# Side-chain replacements in a minibinder against ethanolamine utilization cobalamin adenosyltransferase

The target is ethanolamine utilization cobalamin adenosyltransferase from Bacillota.

Target sequence: MKFITEIDLRDLYRKEPFTDYELEPGTRLTPGARQFLSDKGINMFDDGPYTKRNTANKKQTAEKKQTVEKKQAVEKKETVEKVQTIKENQTPAQPKKKNNWKKKKLYSKMKSTEALFLITEEELLNKDILWAQNVISLGKQFTKIKNAIQGKGSVENLCIKECTAINFSNYSLDLDDCFEITEFHMQLKKGRDIIILHRLRCALREIEPFILEAYEDSEDEDALCSDTIGKINQIINALSQMICSIFGGTKCQRKI

Starting binder: KILKRILFITLDNITDVQNLLIKVEQQQSTETSKKEIKKLKKILKILIKLAYKLQKEIKKEKKK

The two are predicted to dock like this:
Amino acid sequence: MKFITEIDLRDLYRKEPFTDYELEPGTRLTPGARQFLSDKGINMFDDGPYTKRNTANKKQTAEKKQTVEKKQAVEKKETVEKVQTIKENQTPAQPKKKNNWKKKKLYSKMKSTEALFLITEEELLNKDILWAQNVISLGKQFTKIKNAIQGKGSVENLCIKECTAINFSNYSLDLDDCFEITEFHMQLKKGRDIIILHRLRCALREIEPFILEAYEDSEDEDALCSDTIGKINQIINALSQMICSIFGGTKCQRKI
Amino acid sequence: KILKRILFITLDNITDVQNLLIKVEQQQSTETSKKEIKKLKKILKILIKLAYKLQKEIKKEKKK
């Protein structure tokens, strides 16, 4: 009888971020291992030969949820009351000042992120030349996005290779990380590389609020705003593919 | 240094070949595209070997 511990699952998840866990016959999960799967929202009983047992569990959870569909229309949205009887009879030029500083803030944030790309590229050049090559390519794409916001050129979609989690239908979307980056990853041989790439992902995710703020008063630029966010998400998801390749397994490994 | 410049050019070429390979695999599923994929993979392999060689040579120069 073999026990699968929390540590075993963390090692496996590190190698192959999974959404379903298949328990091998003749093995059991420790309480810590069950906790790990629950915390990650992973299906703990996804084994093909044992699907019948899972059906019994569905019967328990299938308590009449369709009978209790809330009347969402019951608490109707009250009409928005404009209590501002302040009838401003003119529009000052102040809105132009607001847009100017918001776009300056966005541009500065993007320049800071560019610098982070450069230092990450330098850090990788002597460790993993192929990873450095990938990050250099992503950094060039990011610079094109920055220039396009200033009206200088256009940006093509990033060339991606599909994997189990990221495909042509979702690679422009805001996708959650497959796993949390923690101090546990500091202990791994490739842990520094994972953390460095995650630093880039975090910096890139910070840009979306700045974009939304800079374009909030520009209805005619909604398409540009959405397109820019989508292109940044493509870079984020490419970084996610790189991180997942370190935890490669049969389910999520990308071949180059 | 000239070795570093050649290295960055090589990395750019790797990116270009990888992107082209992705586009060919995505759009075509004919026997012609299989031939093109083989050629591109061969070129990519050569470029990657060159990048590793350049990295080693750059490290050797740092030791001097």
């Amino acid at each position: 009888m073999k026990f699968i511990t929390e540590i075993d699952l963390r090692d496996l998840y590190r190698k192959e971020p999974f959404t379903d866990y298949e328990l091998e016959p003749g093995t059991r999960l420790t309480p810590g291992a069950r906790q790990f799967l629950s915390d990650k929202g992973i299906n703990m009983f996804d084994d093909g030969p044992y699907t019948k047992r899972n059906t019994a569990n569905k019967k328990q959870t299938a308590e009449k949820k369709q009978t209790v569909e809330k009347k969402q229309a019951v608490e109707k949205k009250e009409t928005v009351e404009k209590v501002q009887t302040i009838k401003e009879n003119q529009t000052p030029a102040q809105p132009k000042k607001k847009n100017n500083w918001k776009k300056k803030k966005l541009y500065s944030k993007m320049k800071s992120t560019e610098a982070l790309f450069l230092i990450t590229e330098e850090e990788l050049l002597n460790k993993d030349i192929l990873w450095a090559q990938n990050v250099i390519s992503l950094g060039k794409q990011f610079t094109k996005i920055k220039n396009a916001i200033q009206g200088k050129g256009s940006v093509e979609n990033l060339c991606i290779k599909e994997c189990t989690a990221i495909n042509f239908s979702n690679y422009s979307l805001d996708l959650d990380d497959c796993f949390e980056i923690t101090e546990f990853h500091m202990q791994l041989k490739k842990g520094r590389d994972i953390i460095i790439l995650h630093r880039l992902r975090c910096a890139l995710r910070e840009i979306e609020p700045f974009i939304l703020e800079a374009y909030e008063d520009s209805e005619d630029e909604d398409a540009l705003c959405s397109d820019t966010i989508g292109k940044i998400n493509q870079i984020i998801n490419a970084l996610s593919q790189m991180i997942c390749s370190i935890f490669g397994g049969t389910k999520c490994q990308r071949k180059i | 240094k000239i070795l570093k410049r050649i290295l960055f050019i090589t990395l750019d070429n790797i990116t270009d070949v990888q992107n082209l390979l992705i586009k060919v695999e995505q759009q075509q599923s004919t026997e012609t595209s299989k031939k093109e994929i083989k050629k591109l993979k061969k070129i990519l392999k050569i470029l990657i070997k060159l990048a590793y060689k350049l990295q080693k040579e750059i490290k050797k120069e740092k030791k001097k």

Every structure and binding effect described here is a computed prediction, with no measurement behind it.

## Design 1: Q55K and K59M

On binder helix 2, Gln55 hydrogen-bonds to the backbone of target Leu125, while Lys59 only grazes target Asn126.

The design ranks about level with the parent sequence, which is kept. Lys55 loses the hydrogen bond but rests against target Ile129, and Met59 finds no lasting partner. The bond seems dispensable, or perhaps the new packing offsets its loss.

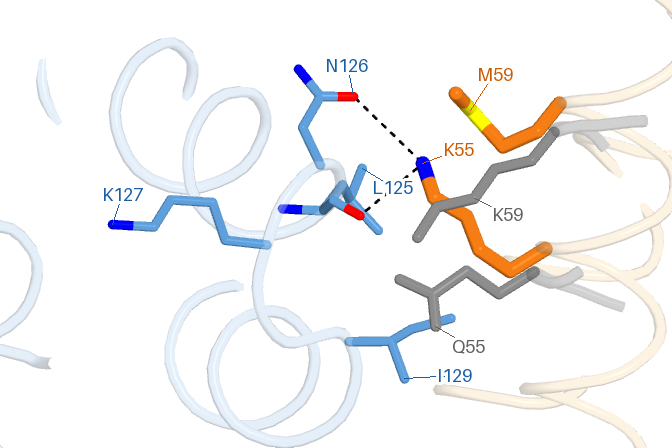
Q55K and K59M near target Leu125, Asn126 and Ile129, with old side chains gray, new ones orange and target residues blue. These views use one predicted model apiece and draw its polar contacts as dashes; some don't hold up in repeat predictions, and the text doesn't count them.

## Design 2: F8K, L11F and K23R

All three sit on binder helix 1. Phe8 lies against target Leu125 and Ile136, Leu11 against target Ile129 and Gln133, and Lys23 against target Cys159.

Predicted affinity falls sharply, and the replacements are dropped. No reliable binding pose emerges. Putting charged Lys8 on two hydrophobic side chains is a plausible cause, though the three effects cannot be separated.

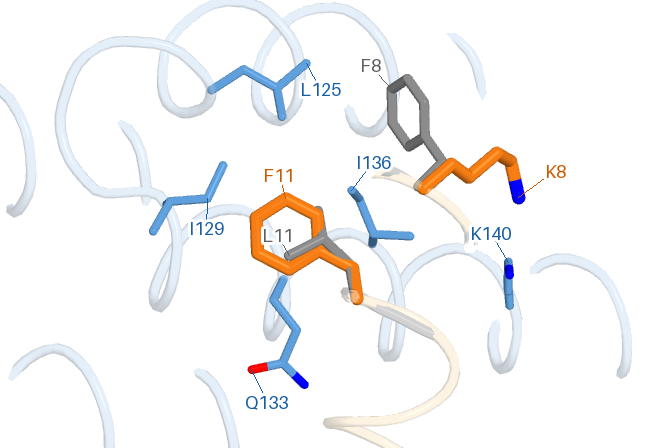
L11F and F8K overlaid on the earlier pose, beside target Leu125, Ile129, Gln133 and Ile136.

## Design 3: L7Q and I22K

Toward opposite ends of binder helix 1, Leu7 touches target Ile129 and Ile22 nestles against target Cys159, Ile160 and Lys161.

This pair underperforms in silico, so the parent sequence stays. The binder's placement becomes uncertain. Both replacements make a hydrophobic contact polar, and either could weaken the packing.

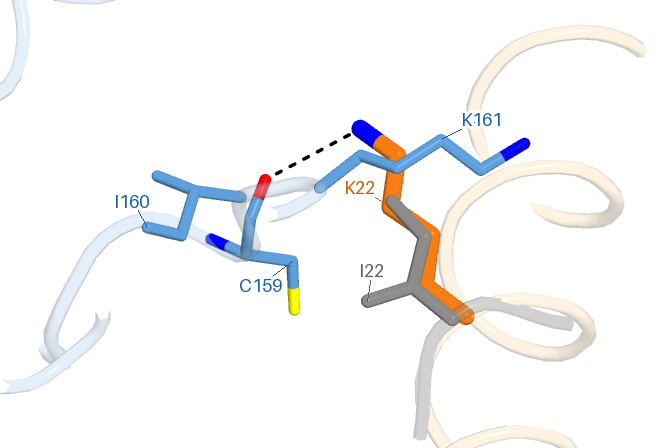
I22K with target Cys159, Ile160 and Lys161.

## Design 4: T15D, I22F and Y52K

Binder Thr15, midway along helix 1, hydrogen-bonds to target Gln133 and touches Ser137. Binder Ile22 covers the target's Cys159 loop, and Tyr52 on helix 2 leans on target Ile129.

The design ranks far lower and is discarded, with no trustworthy pose to inspect. Partly burying the charge of Asp15 could be costly, but so could the bulk of Phe22 or the loss of the Tyr52 ring.

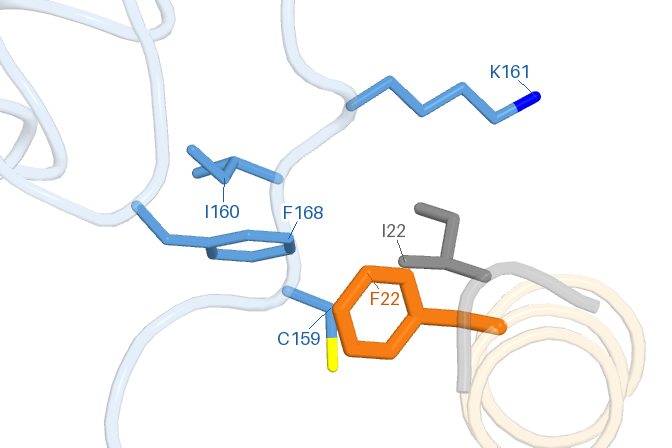
I22F with target Cys159, Ile160, Lys161 and Phe168.

## Design 5: Q18L, L44M and K62H

Gln18 on binder helix 1 also hydrogen-bonds to target Gln133. On helix 2, Leu44 has no stable target contact, and Lys62 brushes target Asn126.

There is a steep fall in predicted affinity, and the parent sequence stands. The complex cannot be modelled with confidence. Leucine's side chain cannot hydrogen-bond and the other two positions are peripheral, which makes Q18L the natural suspect, although it is not tested alone.

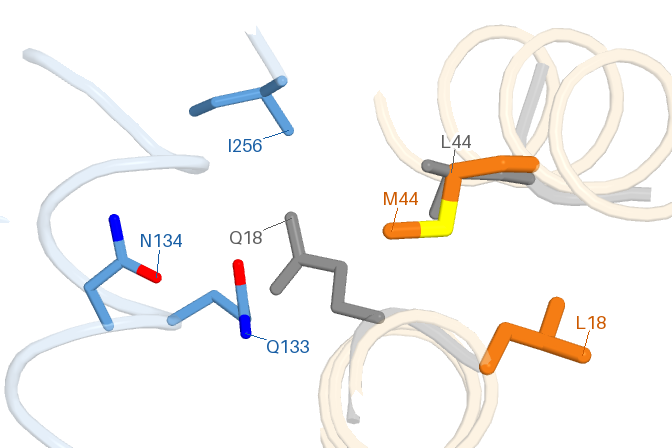
Q18L and L44M overlaid on the earlier pose, with target Gln133, Asn134 and Ile256.

## Design 6: F8M and V24A

Binder Phe8 covers target Leu125 and Ile136, while Val24, farther along helix 1, makes no consistent contact.

The ranking hardly moves, and neither replacement is adopted. Met8 retains the contact with target Ile136, and Ala24 stays off the interface. A flexible hydrophobic side chain can apparently stand in for the ring.

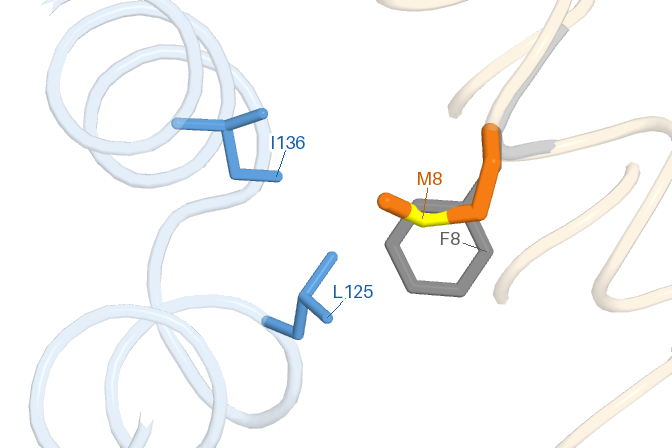
F8M with target Leu125 and Ile136.

## Design 7: D12G, T15I and Q55R

Binder Asp12, on helix 1, forms a salt bridge with target Lys140. Binder Thr15 and Gln55 hydrogen-bond to target Gln133 and the Leu125 backbone, respectively.

In silico, the design underperforms badly and is set aside. It has no dependable pose. Glycine removes the charge and tends to destabilize helices, while isoleucine lacks threonine's hydroxyl, so several losses may add up.

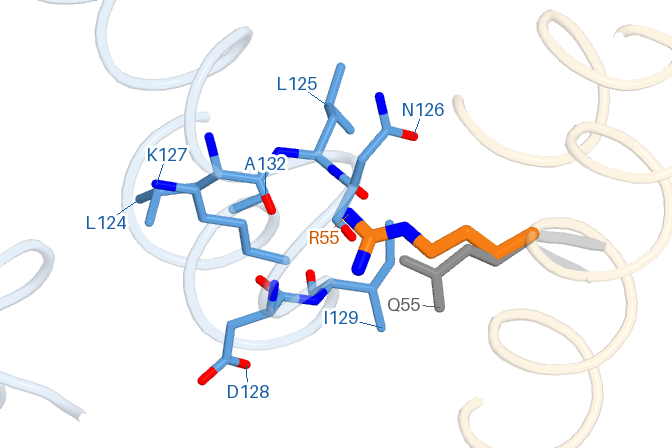
Q55R overlaid on the earlier pose, near target Leu125, Asn126 and Ile129.

## Design 8: I6D and N13D

Neither Ile6 nor Asn13, both on binder helix 1, has a steady partner on the target.

Predicted affinity rises, and this becomes the parent sequence. Asp13 forms a salt bridge with target Arg28 and lies against Phe3. The pose shifts, and binder Val17 and Ile43 also reach target Phe3, while Asp6 makes no lasting contact. This added patch probably explains the gain, though I6D may contribute indirectly.

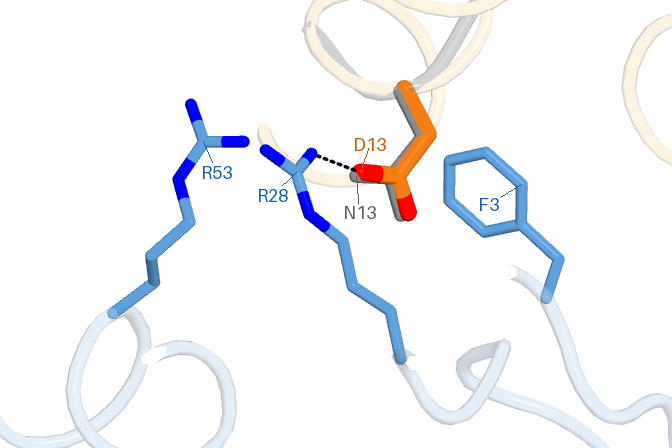
N13D near target Phe3, Arg28 and Arg53, with the old binder overlaid on the new pose.

## Design 9: D13F and Q55Y

Binder Asp13 engages target Arg28 and Phe3. Binder Gln55 bonds to the target's Leu125 backbone and now also touches Ile129.

The design ranks lower and is not kept. In a shifted pose, Phe13 has no stable target contact, while Tyr55 hydrogen-bonds to the backbones of target Leu125 and Asn126 and packs against Leu125 and Ile129. Losing the Asp13 interactions likely outweighs anything the tyrosine adds.

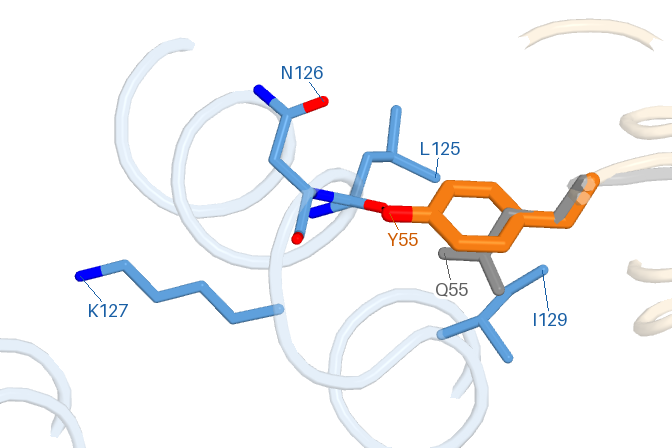
Q55Y near target Leu125, Asn126 and Ile129, with the old binder overlaid on the new pose.

## Design 10: K4R, Q26R and I46E

On binder helix 1, Gln26 rests on target Phe168. Lys4 on the same helix and Ile46 on helix 2 lack regular target contacts.

The trio outperforms the parent sequence in silico and is carried forward. Arg4 makes a salt bridge with target Glu122, Arg26 stays on target Phe168, and Glu46 has no steady partner. The new charge pair is a likely contributor, and arginine's flat guanidinium group may also suit the aromatic ring.

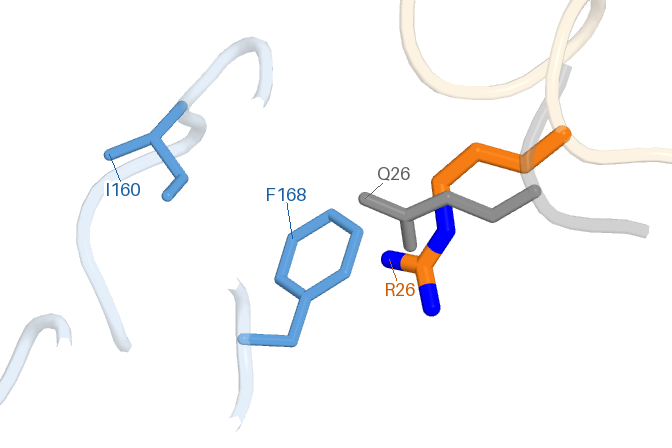
Q26R with target Ile160 and Phe168.

## Design 11: L11F, I14M and Y52E

Binder Leu11 contacts target Ile129 and Gln133. Its helix 1 neighbor Ile14 shares Gln133, and binder Tyr52 shares Ile129.

Predicted affinity is essentially unchanged, so the parent sequence remains. Phe11 spreads across target Leu125, Ile129, Gln133 and Ile136, and Met14 still meets Gln133. However, Glu52 scarcely reaches target Ile129, and binder Leu7 loses its contact there. Gains and losses may cancel.

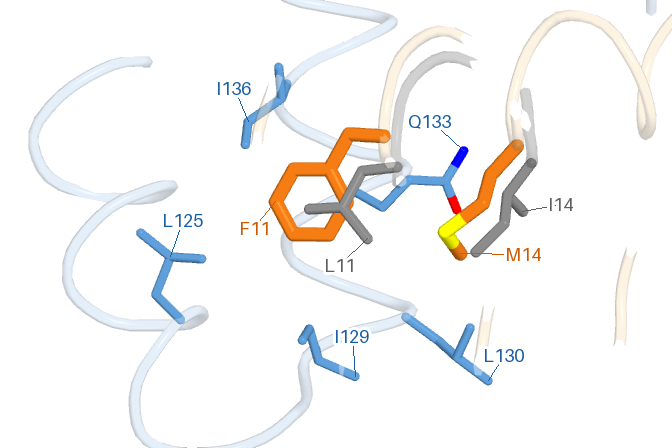
L11F and I14M with target Leu125, Ile129, Gln133 and Ile136.

## Design 12: L7R, L11F and Q55H

Binder Leu7, Leu11 and Gln55 all meet target Ile129. Leu11 also touches target Gln133, and Gln55 bonds to the target's Leu125 backbone.

This combination ranks much lower and is dropped. No convincing pose is found. Since design 11 tolerates Phe11, suspicion falls on its companions, especially the charge of Arg7 beside a hydrophobic patch.

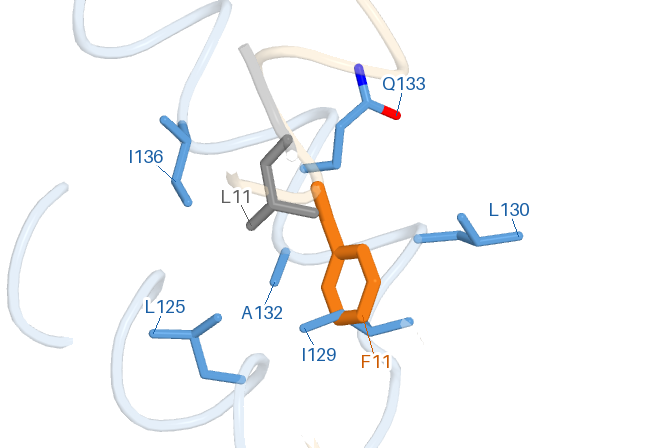
L11F overlaid on the earlier pose, among target Leu125, Ile129, Gln133 and Ile136.

## Design 13: I14F, T15N and I48W

Binder Ile14 packs against target Gln133, while Thr15 bonds to it and touches target Ser137. On binder helix 2, Ile48 sits against target Leu130.

Modelled affinity falls a long way, leaving the parent sequence in place. The new contacts cannot be assigned reliably. All three side chains grow, so crowding is a reasonable guess. Each design that replaces Thr15 fares very poorly, though always with other replacements present.

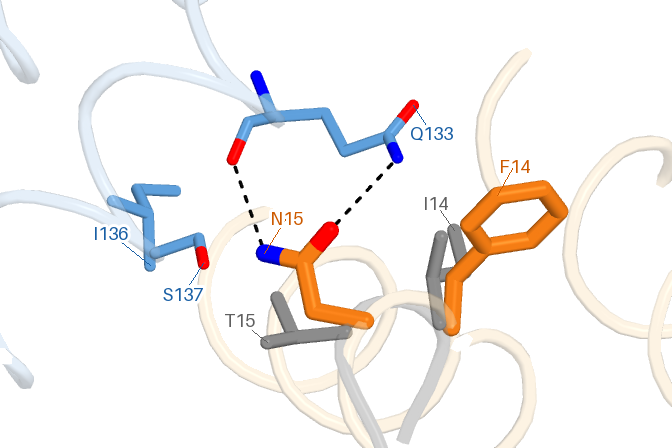
T15N and I14F with target Gln133, Ile136 and Ser137.

## Design 14: F8H and Y52L

Two aromatic binder residues change: Phe8, which covers target Leu125 and Ile136, and Tyr52, which lies on target Ile129.

The pair underperforms in silico and is not retained. His8 and Leu52 only skim those same partners. Histidine is smaller and more polar than phenylalanine, and leucine is shorter than tyrosine, so the hydrophobic patch is probably less well covered.

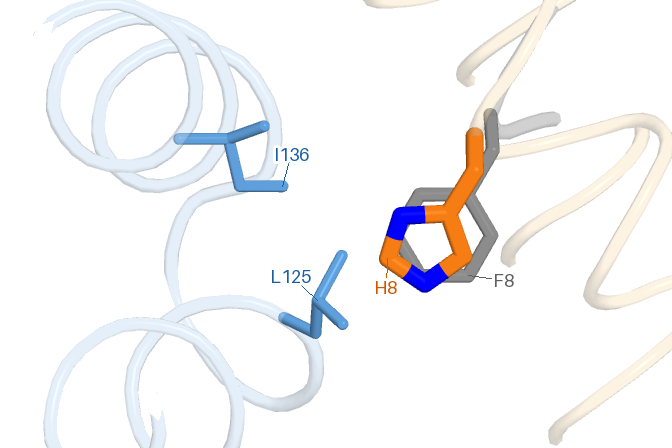
F8H with target Leu125 and Ile136.

## Design 15: K1S, L11F and L20N

Lys1, in the binder's N-terminal loop, has no stable target contact. On helix 1, Leu11 meets target Ile129 and Gln133, and Leu20 meets target Met1 and Phe3.

The design ranks higher, and all three replacements are kept. Phe11 again spans target Leu125, Ile129, Gln133 and Ile136. Ser1 stays free, and Asn20 only brushes target Met1. Elsewhere, binder Asp13 adds packing against target Arg28, binder Asp16 loses its salt bridge to that arginine, and binder Glu46 hydrogen-bonds to the backbone of target Gly32.

The broader reach of Phe11 may pay off here because Tyr52 is retained, unlike in design 11. Still, L11F appears in higher, level and much lower ranking designs, so any benefit seems to depend on its companions.

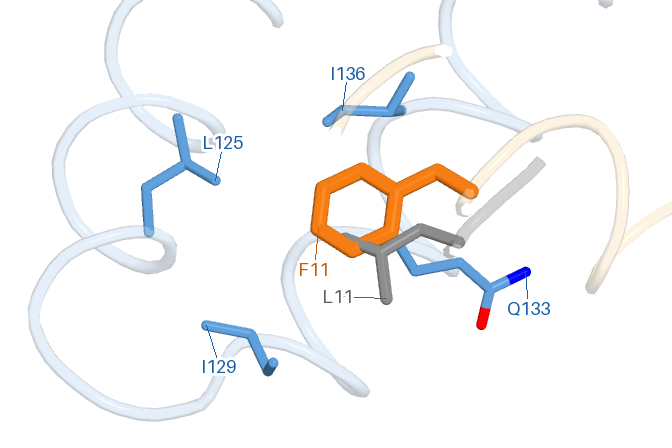
L11F with target Leu125, Ile129, Gln133 and Ile136.

## K1S, K4R, I6D, L11F, N13D, L20N, Q26R and I46E together

Design 15, which inherits the replacements from designs 8 and 10, is the best overall. It ranks far higher than the starting binder, and its interface is predicted with confidence.

Final binder: SILRRDLFITFDDITDVQNNLIKVERQQSTETSKKEIKKLKKILKELIKLAYKLQKEIKKEKKK

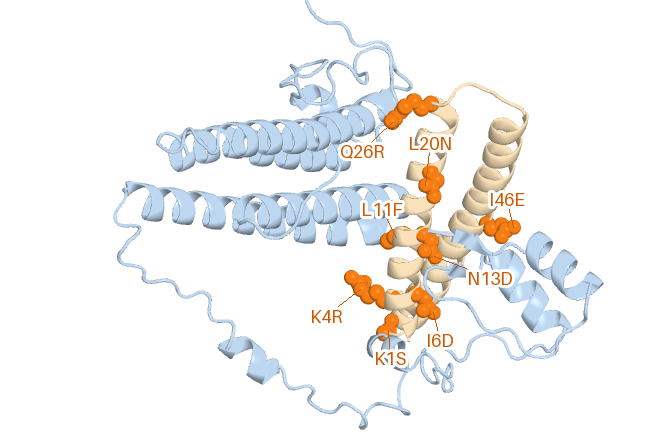
The whole final complex, with the target pale blue, the binder pale orange and side chains that differ from the start as orange spheres.

The predictions favor hydrophobic cover over target Leu125, Ile129, Leu130 and Ile136. The binder supplies it with Phe8 (methionine appears tolerable), Phe11, Ile48 and Tyr52. Beside this patch, they favor neutral hydrogen-bonding side chains, binder Thr15 and Gln18, facing target Gln133. Farther along, aliphatic Ile22 fits the target's Cys159 loop, and Arg26 rests on target Phe168.

Around that core, the preferred designs match charges, pairing binder Arg4, Asp12 and Asp13 with target Glu122, Lys140 and Arg28, respectively. They also bring binder Val17 and Ile43 onto target Phe3.

Because the replacements come in groups, the cautions are inferences. The predictions disfavor charged or polar side chains at binder positions 7, 8 and 22, aromatic bulk at 14, 22 and 48, and giving up the polar interactions of Asp12, Asp13, Thr15 or Gln18.